# Shaping a Minibinder for a Perkinsus olseni Protein

The target is an immunoglobulin superfamily DCC subclass member from Perkinsus olseni, possibly a single domain of it.

Target sequence: MYFFVNALVIALVAANNACNDVDKNTINGQLFPGYLWHCSKDALLAPKKLIPKCLEEGCGLTDKCAQCFGDFGQCGLSCVEQCLVKPSDPACKACMDKNNCNAPLLTCTGLSQIMPAPTKVSMQCK

Starting minibinder, 71 residues: QEAELRRLYRRMRRLARRLPGDPNAEFIARIVDFILYDEDGNERMSEKRKIEMLEIIIEAAEKYLERKKNQ

Folding the sequences together gives this model.
């Protein structure tokens, strides 16, 4: 009972490797960081709900993969001061790490590293 | 520049009143107030950066309200 329950709880708590190979290719594209920034600004009032829709519509990400970025954006609300205008500012990454936003994104998506911070917004995902 | 910042802040406050009880809107509004009007009088960022932030936040709030109207 004890060991079985603990193992089951761990498996149910964390989304893991939700992005398939096609999703990962899209995320590794040159325009994705700038498009994610666009989605994040646009969805600022409801990032968990609206960022996934923006990524599904513009990038064609699968829903489970897109939800990882919704959770990432929701976590990132604590870092609006550091990240909103200049996500490439080192203060942005420091805030996102301090608030434990970056590591869960890697676990959720299955990516080996976080996307580079954008220096310009993109209205296109690809 | 100071006049533009005051105009944008008033517009943000008016938009916030149209989103009563929304936890994300309340959280962002509190952060904006803290950033713009530091209690110690210290500026956390330039007036240009404050204007850039308010413009992004206002645009997001307007789009969010428009989505609610179309539901």
């Amino acid at each position: 009972m004890y060991f079985f329950v603990n193992a089951l709880v761990i498996a149910l708590v964390a989304a893991n490797n939700a992005c398939n190979d096609v999703d990962k290719n899209t995320i590794n594209g040159q325009l994705f960081p700038g498009y994610l920034w666009h989605c994040s600004k646009d969805a600022l009032l409801a990032p968990k709900k609206l960022i996934p829709k923006c990524l599904e519509e513009g990038c064609g990400l699968t829903d489970k993969c897109a939800q990882c970025f919704g959770d990432f954006g929701q976590c990132g609300l604590s870092c609006v001061e550091q990240c909103l205008v200049k996500p490439s500012d080192p203060a942005c990454k420091a805030c996102m790490d301090k608030n434990n936003c970056n590591a869960p994104l890697l676990t959720c998506t299955g990516l080996s590293q976080i996307m580079p911070a954008p220096t310009k917004v993109s209205m296109q995902c690809k | 520049q100071e006049a533009e910042l005051r105009r944008l802040y008033r517009r943000m406050r008016r938009l916030a009143r149209r989103l009563p009880g929304d936890p994300n809107a309340e959280f962002i509004a509190r952060i904006v107030d803290f950033i713009l009007y530091d209690e110690d009088g210290n500026e956390r960022m330039s007036e240009k950066r404050k204007i850039e932030m308010l413009e992004i936040i206002i645009e997001a709030a307007e789009k969010y309200l428009e989505r609610k109207k179309n539901q």

The site spans a target loop carrying L44, L45 and A46 and a largely helical stretch from Q74 to V85. Its hydrophobic side chains lie alongside charged ones, including target K41, D42 and E81. The binder meets it mainly with helices 2 and 4. Below, target residues are labelled as such, and all others belong to the binder.

Every structure and binding outcome here is computed, not measured.

## Round 1: A61L

A61, on helix 4, only grazes target L45. The A61L variant is predicted to perform better than the starting design and becomes the current lead.

Leucine rests against target L45, probably filling space that alanine leaves empty. Elsewhere, R49 gains a salt bridge to target D89 and I56 reaches target V85, while the losses include the hydrogen bond from N24 to target Q74.

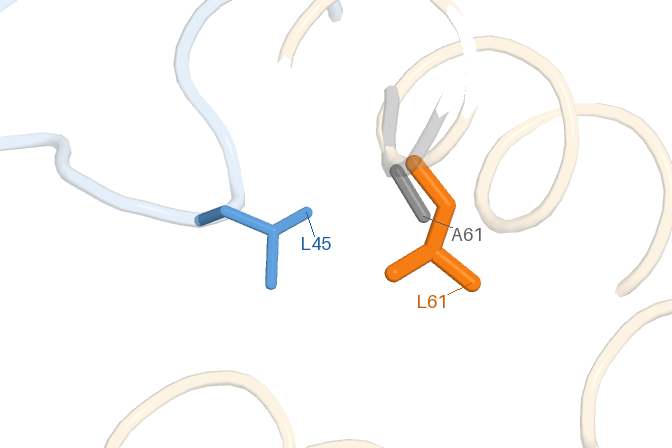
A61L beside target L45, with the old side chain in gray, the new one in orange and target residues in blue. Throughout, dashed lines are the polar contacts of just the one model drawn; the text counts only contacts that most of the models share.

## Round 2: M53R/L61Y

On helix 4, M53 brushes target L84 and V85, and L61 contacts target L45. In the double mutant, predicted binding is greatly diminished, and the lead stands.

The binder cannot be placed reliably. A charge facing hydrophobic residues or a ring crowding target L45 could be responsible.

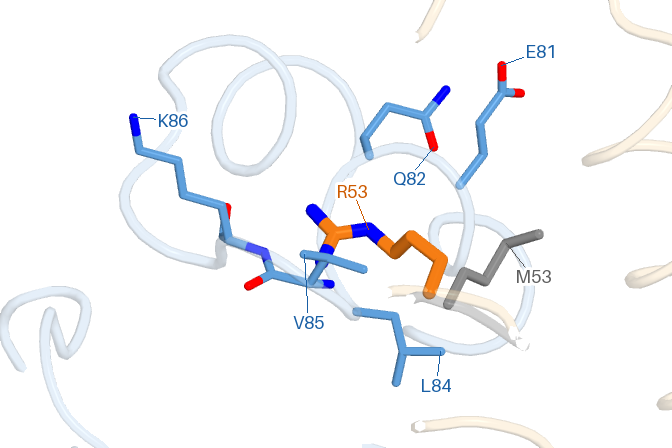
M53R laid onto the earlier design's pose, near target E81, L84 and V85.

## Round 3: R67S

R67, late in helix 4, lies against target L50. The R67S form is expected to grip the target less tightly and is set aside.

Serine makes no lasting contact. It probably lacks both the reach and the charge useful here, since arginine also pairs with target D42 in the starting model.

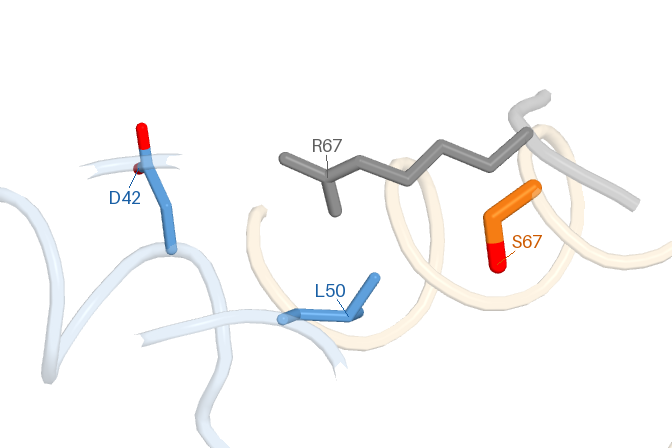
R67S with target D42 and L50.

## Round 4: I56L

I56, midway along helix 4, sits among target K41, L84 and V85. The prediction for I56L is strongly unfavorable, so isoleucine stays.

No dependable binding arrangement emerges. The two side chains are equal in size and similarly hydrophobic, which suggests that the position of the branch matters to the fit.

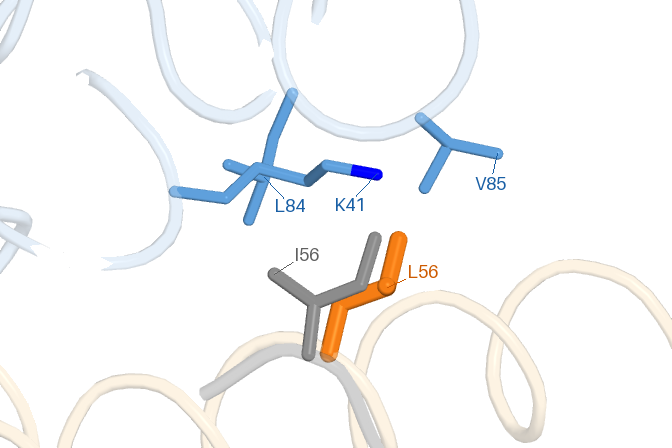
I56L superimposed on the earlier pose, among target K41, L84 and V85.

## Round 5: I31W/R44H

I31, on helix 2, lightly touches target L77, while R44, on helix 3, forms a salt bridge with target E81. The variant is modelled as performing worse than the current lead and is dropped.

W31 reaches target V80 and E81, but H44 has no stable partner. Losing the salt bridge may outweigh the added contact, although neither substitution is tested alone.

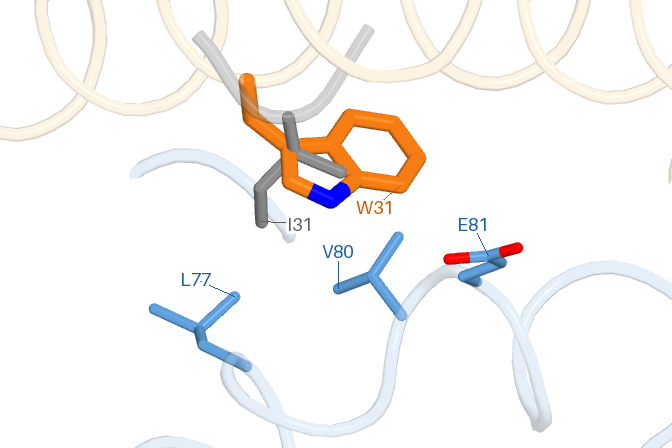
I31W with target L77, V80 and E81.

## Round 6: A29T/E59D

A29, on helix 2, makes no consistent target contact, and E59, on helix 4, lies near the like charge of target D42. Predicted binding is enhanced in this mutant, which becomes the current lead.

T29 remains out of contact, and D59 is still close to target D42. The contacts do not explain the gain.

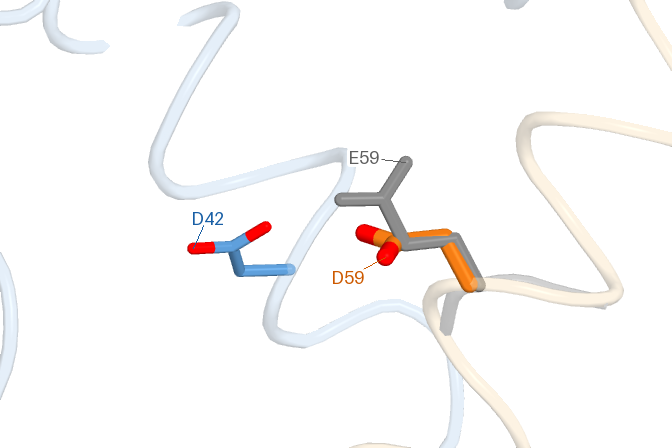
E59D beside target D42.

## Round 7: I35Y/I56K

I35, on helix 2, leans on target E81, and I56 contacts target K41, L84 and V85. This form is predicted to grip far less tightly and is discarded.

Its position on the target is uncertain. Lysine would bring a positive charge near target K41, at a position that does not accept even leucine. Tyrosine's bulk may add to the damage.

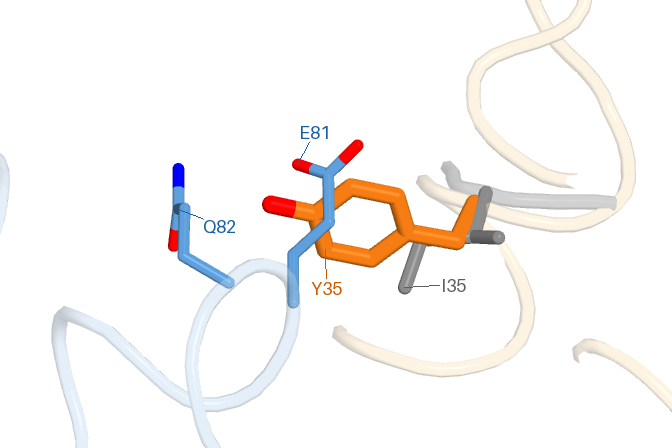
I35Y overlaid on the earlier pose, near target E81 and Q82.

## Round 8: I28Q/E52D

I28, on helix 2, meets target L44 and L45, while E52, on helix 4, touches target V85. The computed effect is strongly unfavorable, and neither substitution is kept.

The variant yields no trustworthy complex. Glutamine may place a polar amide against the leucines, and aspartate may be too short to reach target V85.

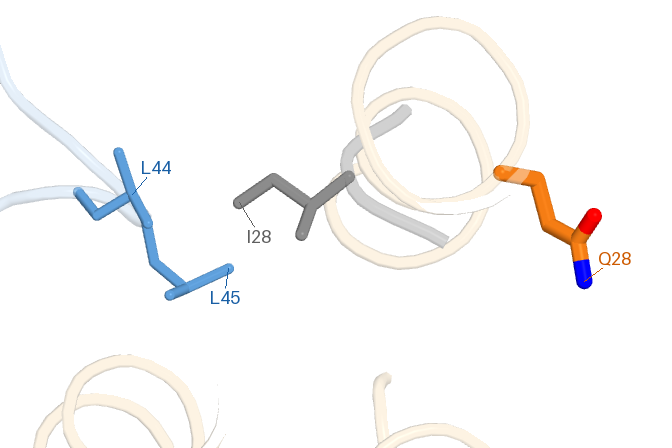
I28Q laid onto the earlier pose, facing target L44 and L45.

## Round 9: F27K/M53F

F27, on helix 2, rests on target L77, and M53 only skims target L84 and V85. The variant is predicted to perform better than the current lead and replaces it.

K27 keeps the contact with target L77, while F53 engages target V80, E81, L84 and V85. L19 now reaches target L45, and N24 regains its contact with target L77 and hydrogen bond to target Q74. Fuller packing by the aromatic ring is a plausible cause, but the gain belongs to the pair.

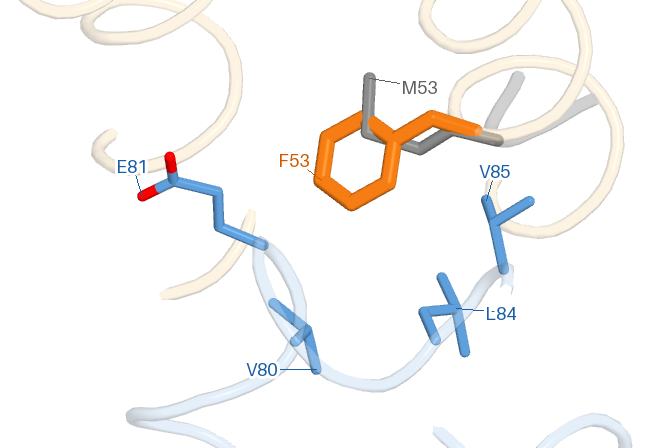
M53F with target V80, E81, L84 and V85.

## Round 10: I31Y/I35N

I31 now touches target V80, and I35, a helical turn away, touches target E81. Modelled binding is sharply diminished in the mutant, so both isoleucines stay.

No reliable placement is found. A bulky phenol and a small polar amide may disrupt the hydrophobic face of helix 2.

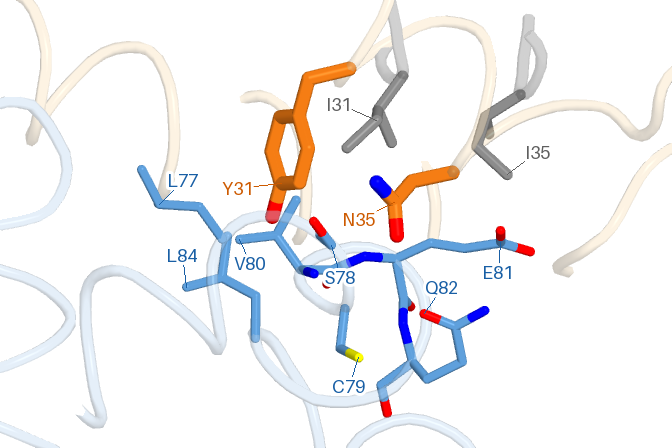
I31Y/I35N superimposed on the earlier pose, near target L77, V80, E81 and L84.

## Round 11: K27L/D38Q

K27 lies along target L77, while the loop residue D38 has no regular target partner. The K27L/D38Q form is expected to grip about as tightly, and the lead is unchanged.

L27 contacts target L77, and Q38 stays unengaged. Phenylalanine, lysine and leucine all make this contact, suggesting that a stretch of hydrocarbon suffices at position 27.

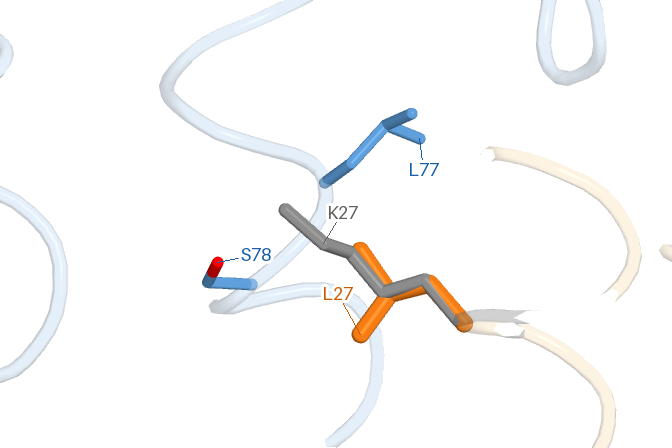
K27L with target L77 and S78.

## Round 12: I31H/I35M

I31 and I35 rest against target V80 and E81, respectively. The predicted effect of I31H/I35M is strongly unfavorable, and the pair is rejected.

The binding geometry is unresolved. Histidine adds polarity and methionine adds flexibility, and either might spoil a surface formed by compact, branched side chains.

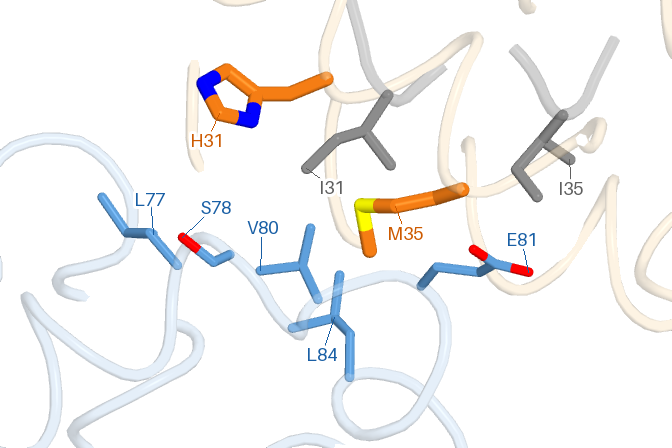
I31H/I35M overlaid on the earlier pose, near target L77, V80 and E81.

## Round 13: N24F

N24, on helix 2, hydrogen-bonds to target Q74 and the backbone of target L45, and touches target L77. The N24F variant is computed to perform far worse than the current lead and is not kept.

No convincing complex forms in the model. Phenylalanine's side chain cannot make these hydrogen bonds and may be too large for the space.

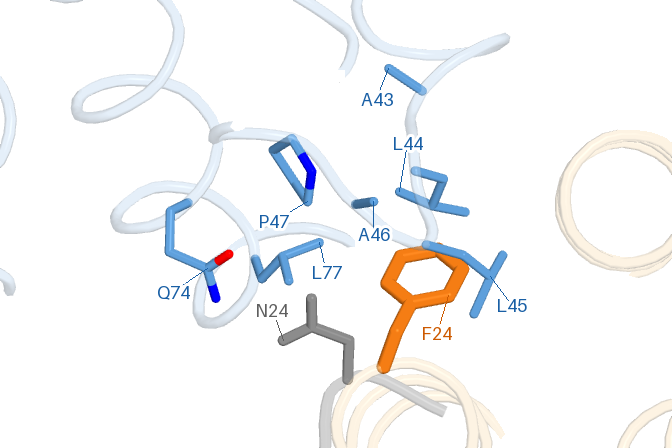
N24F laid onto the earlier pose, among target L45, Q74 and L77.

## Round 14: R49E/Y64F

On helix 4, R49 touches target V85 and pairs with target D89, but lies near the positive target K86. Y64 contacts target L45, A46 and L50. Predicted binding is roughly preserved in the mutant, and the lead stands.

E49 forms a salt bridge with target K86 instead. F64 keeps target L45 and A46 but loses target L50, and I56 loses target V85. The tyrosine hydroxyl appears dispensable, at least in this pairing.

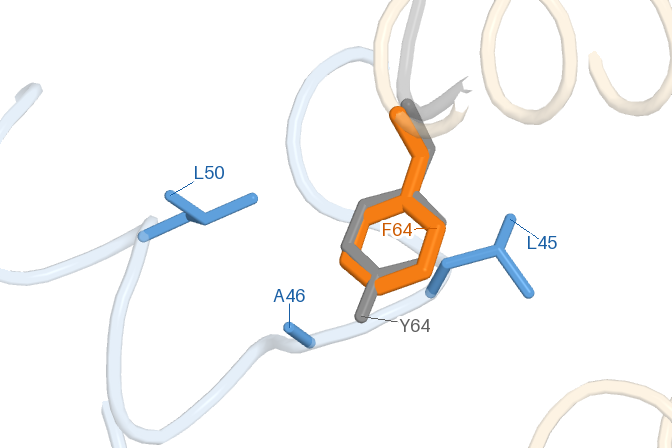
Y64F with target L45, A46 and L50.

## Round 15: R67Y

R67 still lies against target L50. The R67Y form is predicted to hold the target less tightly, so arginine remains.

Tyrosine keeps that contact, yet N24 loses its hydrogen bonds and L19 separates from target L45. Touching target L50 seems insufficient. Like serine, tyrosine removes a positive charge, and its ring may also shift the binder.

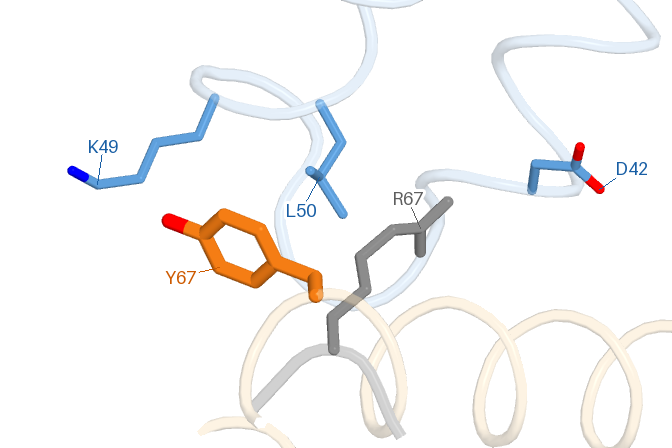
R67Y with target D42, K49 and L50.

## Round 16: R49E

R49, which contacts target V85 and D89 near target K86, is now changed alone. The prediction shows essentially no effect, and the lead is retained.

E49 again pairs with target K86, while I57 gains target L44 and I56 loses target V85. With both charges available on the target, one salt bridge probably substitutes for the other.

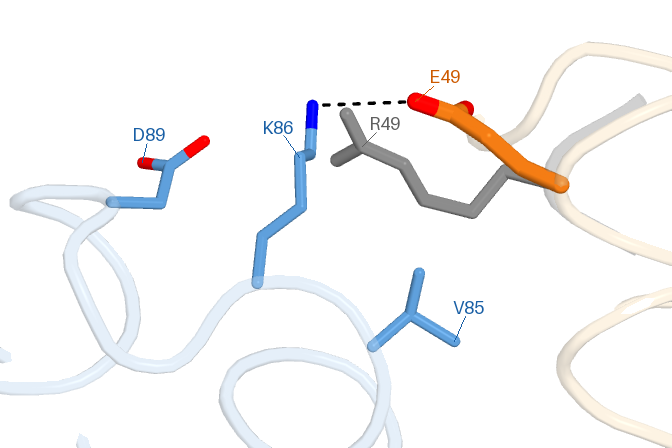
R49E with target V85, K86 and D89.

## Round 17: N24E/I28L

N24 hydrogen-bonds to target Q74 and the target L45 backbone, and I28 rests on target L44. The variant is predicted to perform far worse than the current lead and is dropped.

Both new side chains touch target L45, but the hydrogen bonds disappear. L19 also loses target L45, K27 loses target L77, and F53 loses target E81. Like phenylalanine, charged glutamate lacks a side-chain hydrogen-bond donor, which may explain the result, though leucine's different shape could contribute.

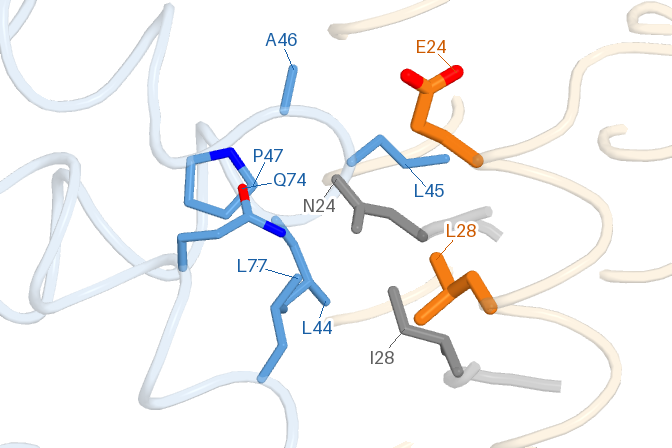
N24E/I28L with target L44, L45, Q74 and L77.

## The resulting design

The best design is the lead from round 9, carrying F27K/A29T/M53F/E59D/A61L. It is predicted to bind far better than the start, with a confidently modelled interface.

Final sequence: QEAELRRLYRRMRRLARRLPGDPNAEKITRIVDFILYDEDGNERMSEKRKIEFLEIIIDALEKYLERKKNQ

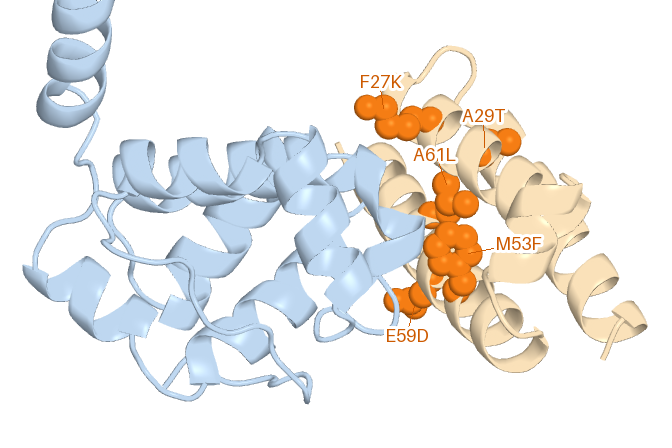
The final complex, with the target pale blue, the binder pale orange and side chains that differ from the start as orange spheres.

## What this target wants

The predictions favor closely fitted hydrophobic side chains on two patches. I28, A60, L61 and an aromatic ring at position 64 cover the target L44–A46 loop. I31, I35, F53, I56 and I57 cover target V80, E81, L84 and V85. Single substitutions support leucine at 61 and isoleucine at 56, whereas the preferences at 28, 31, 35 and 53 rest on paired changes.

Among polar residues, the predictions favor asparagine at 24 for its hydrogen bonds, arginine at 67, and probably arginine at 44 opposite target E81. Position 27 accepts varied side chains that reach target L77, and position 49 accepts either charge.

The changes to avoid, by these predictions, are those that put polar or charged groups into the hydrophobic patches, reshape the contacting isoleucines, or remove the hydrogen bonds of N24.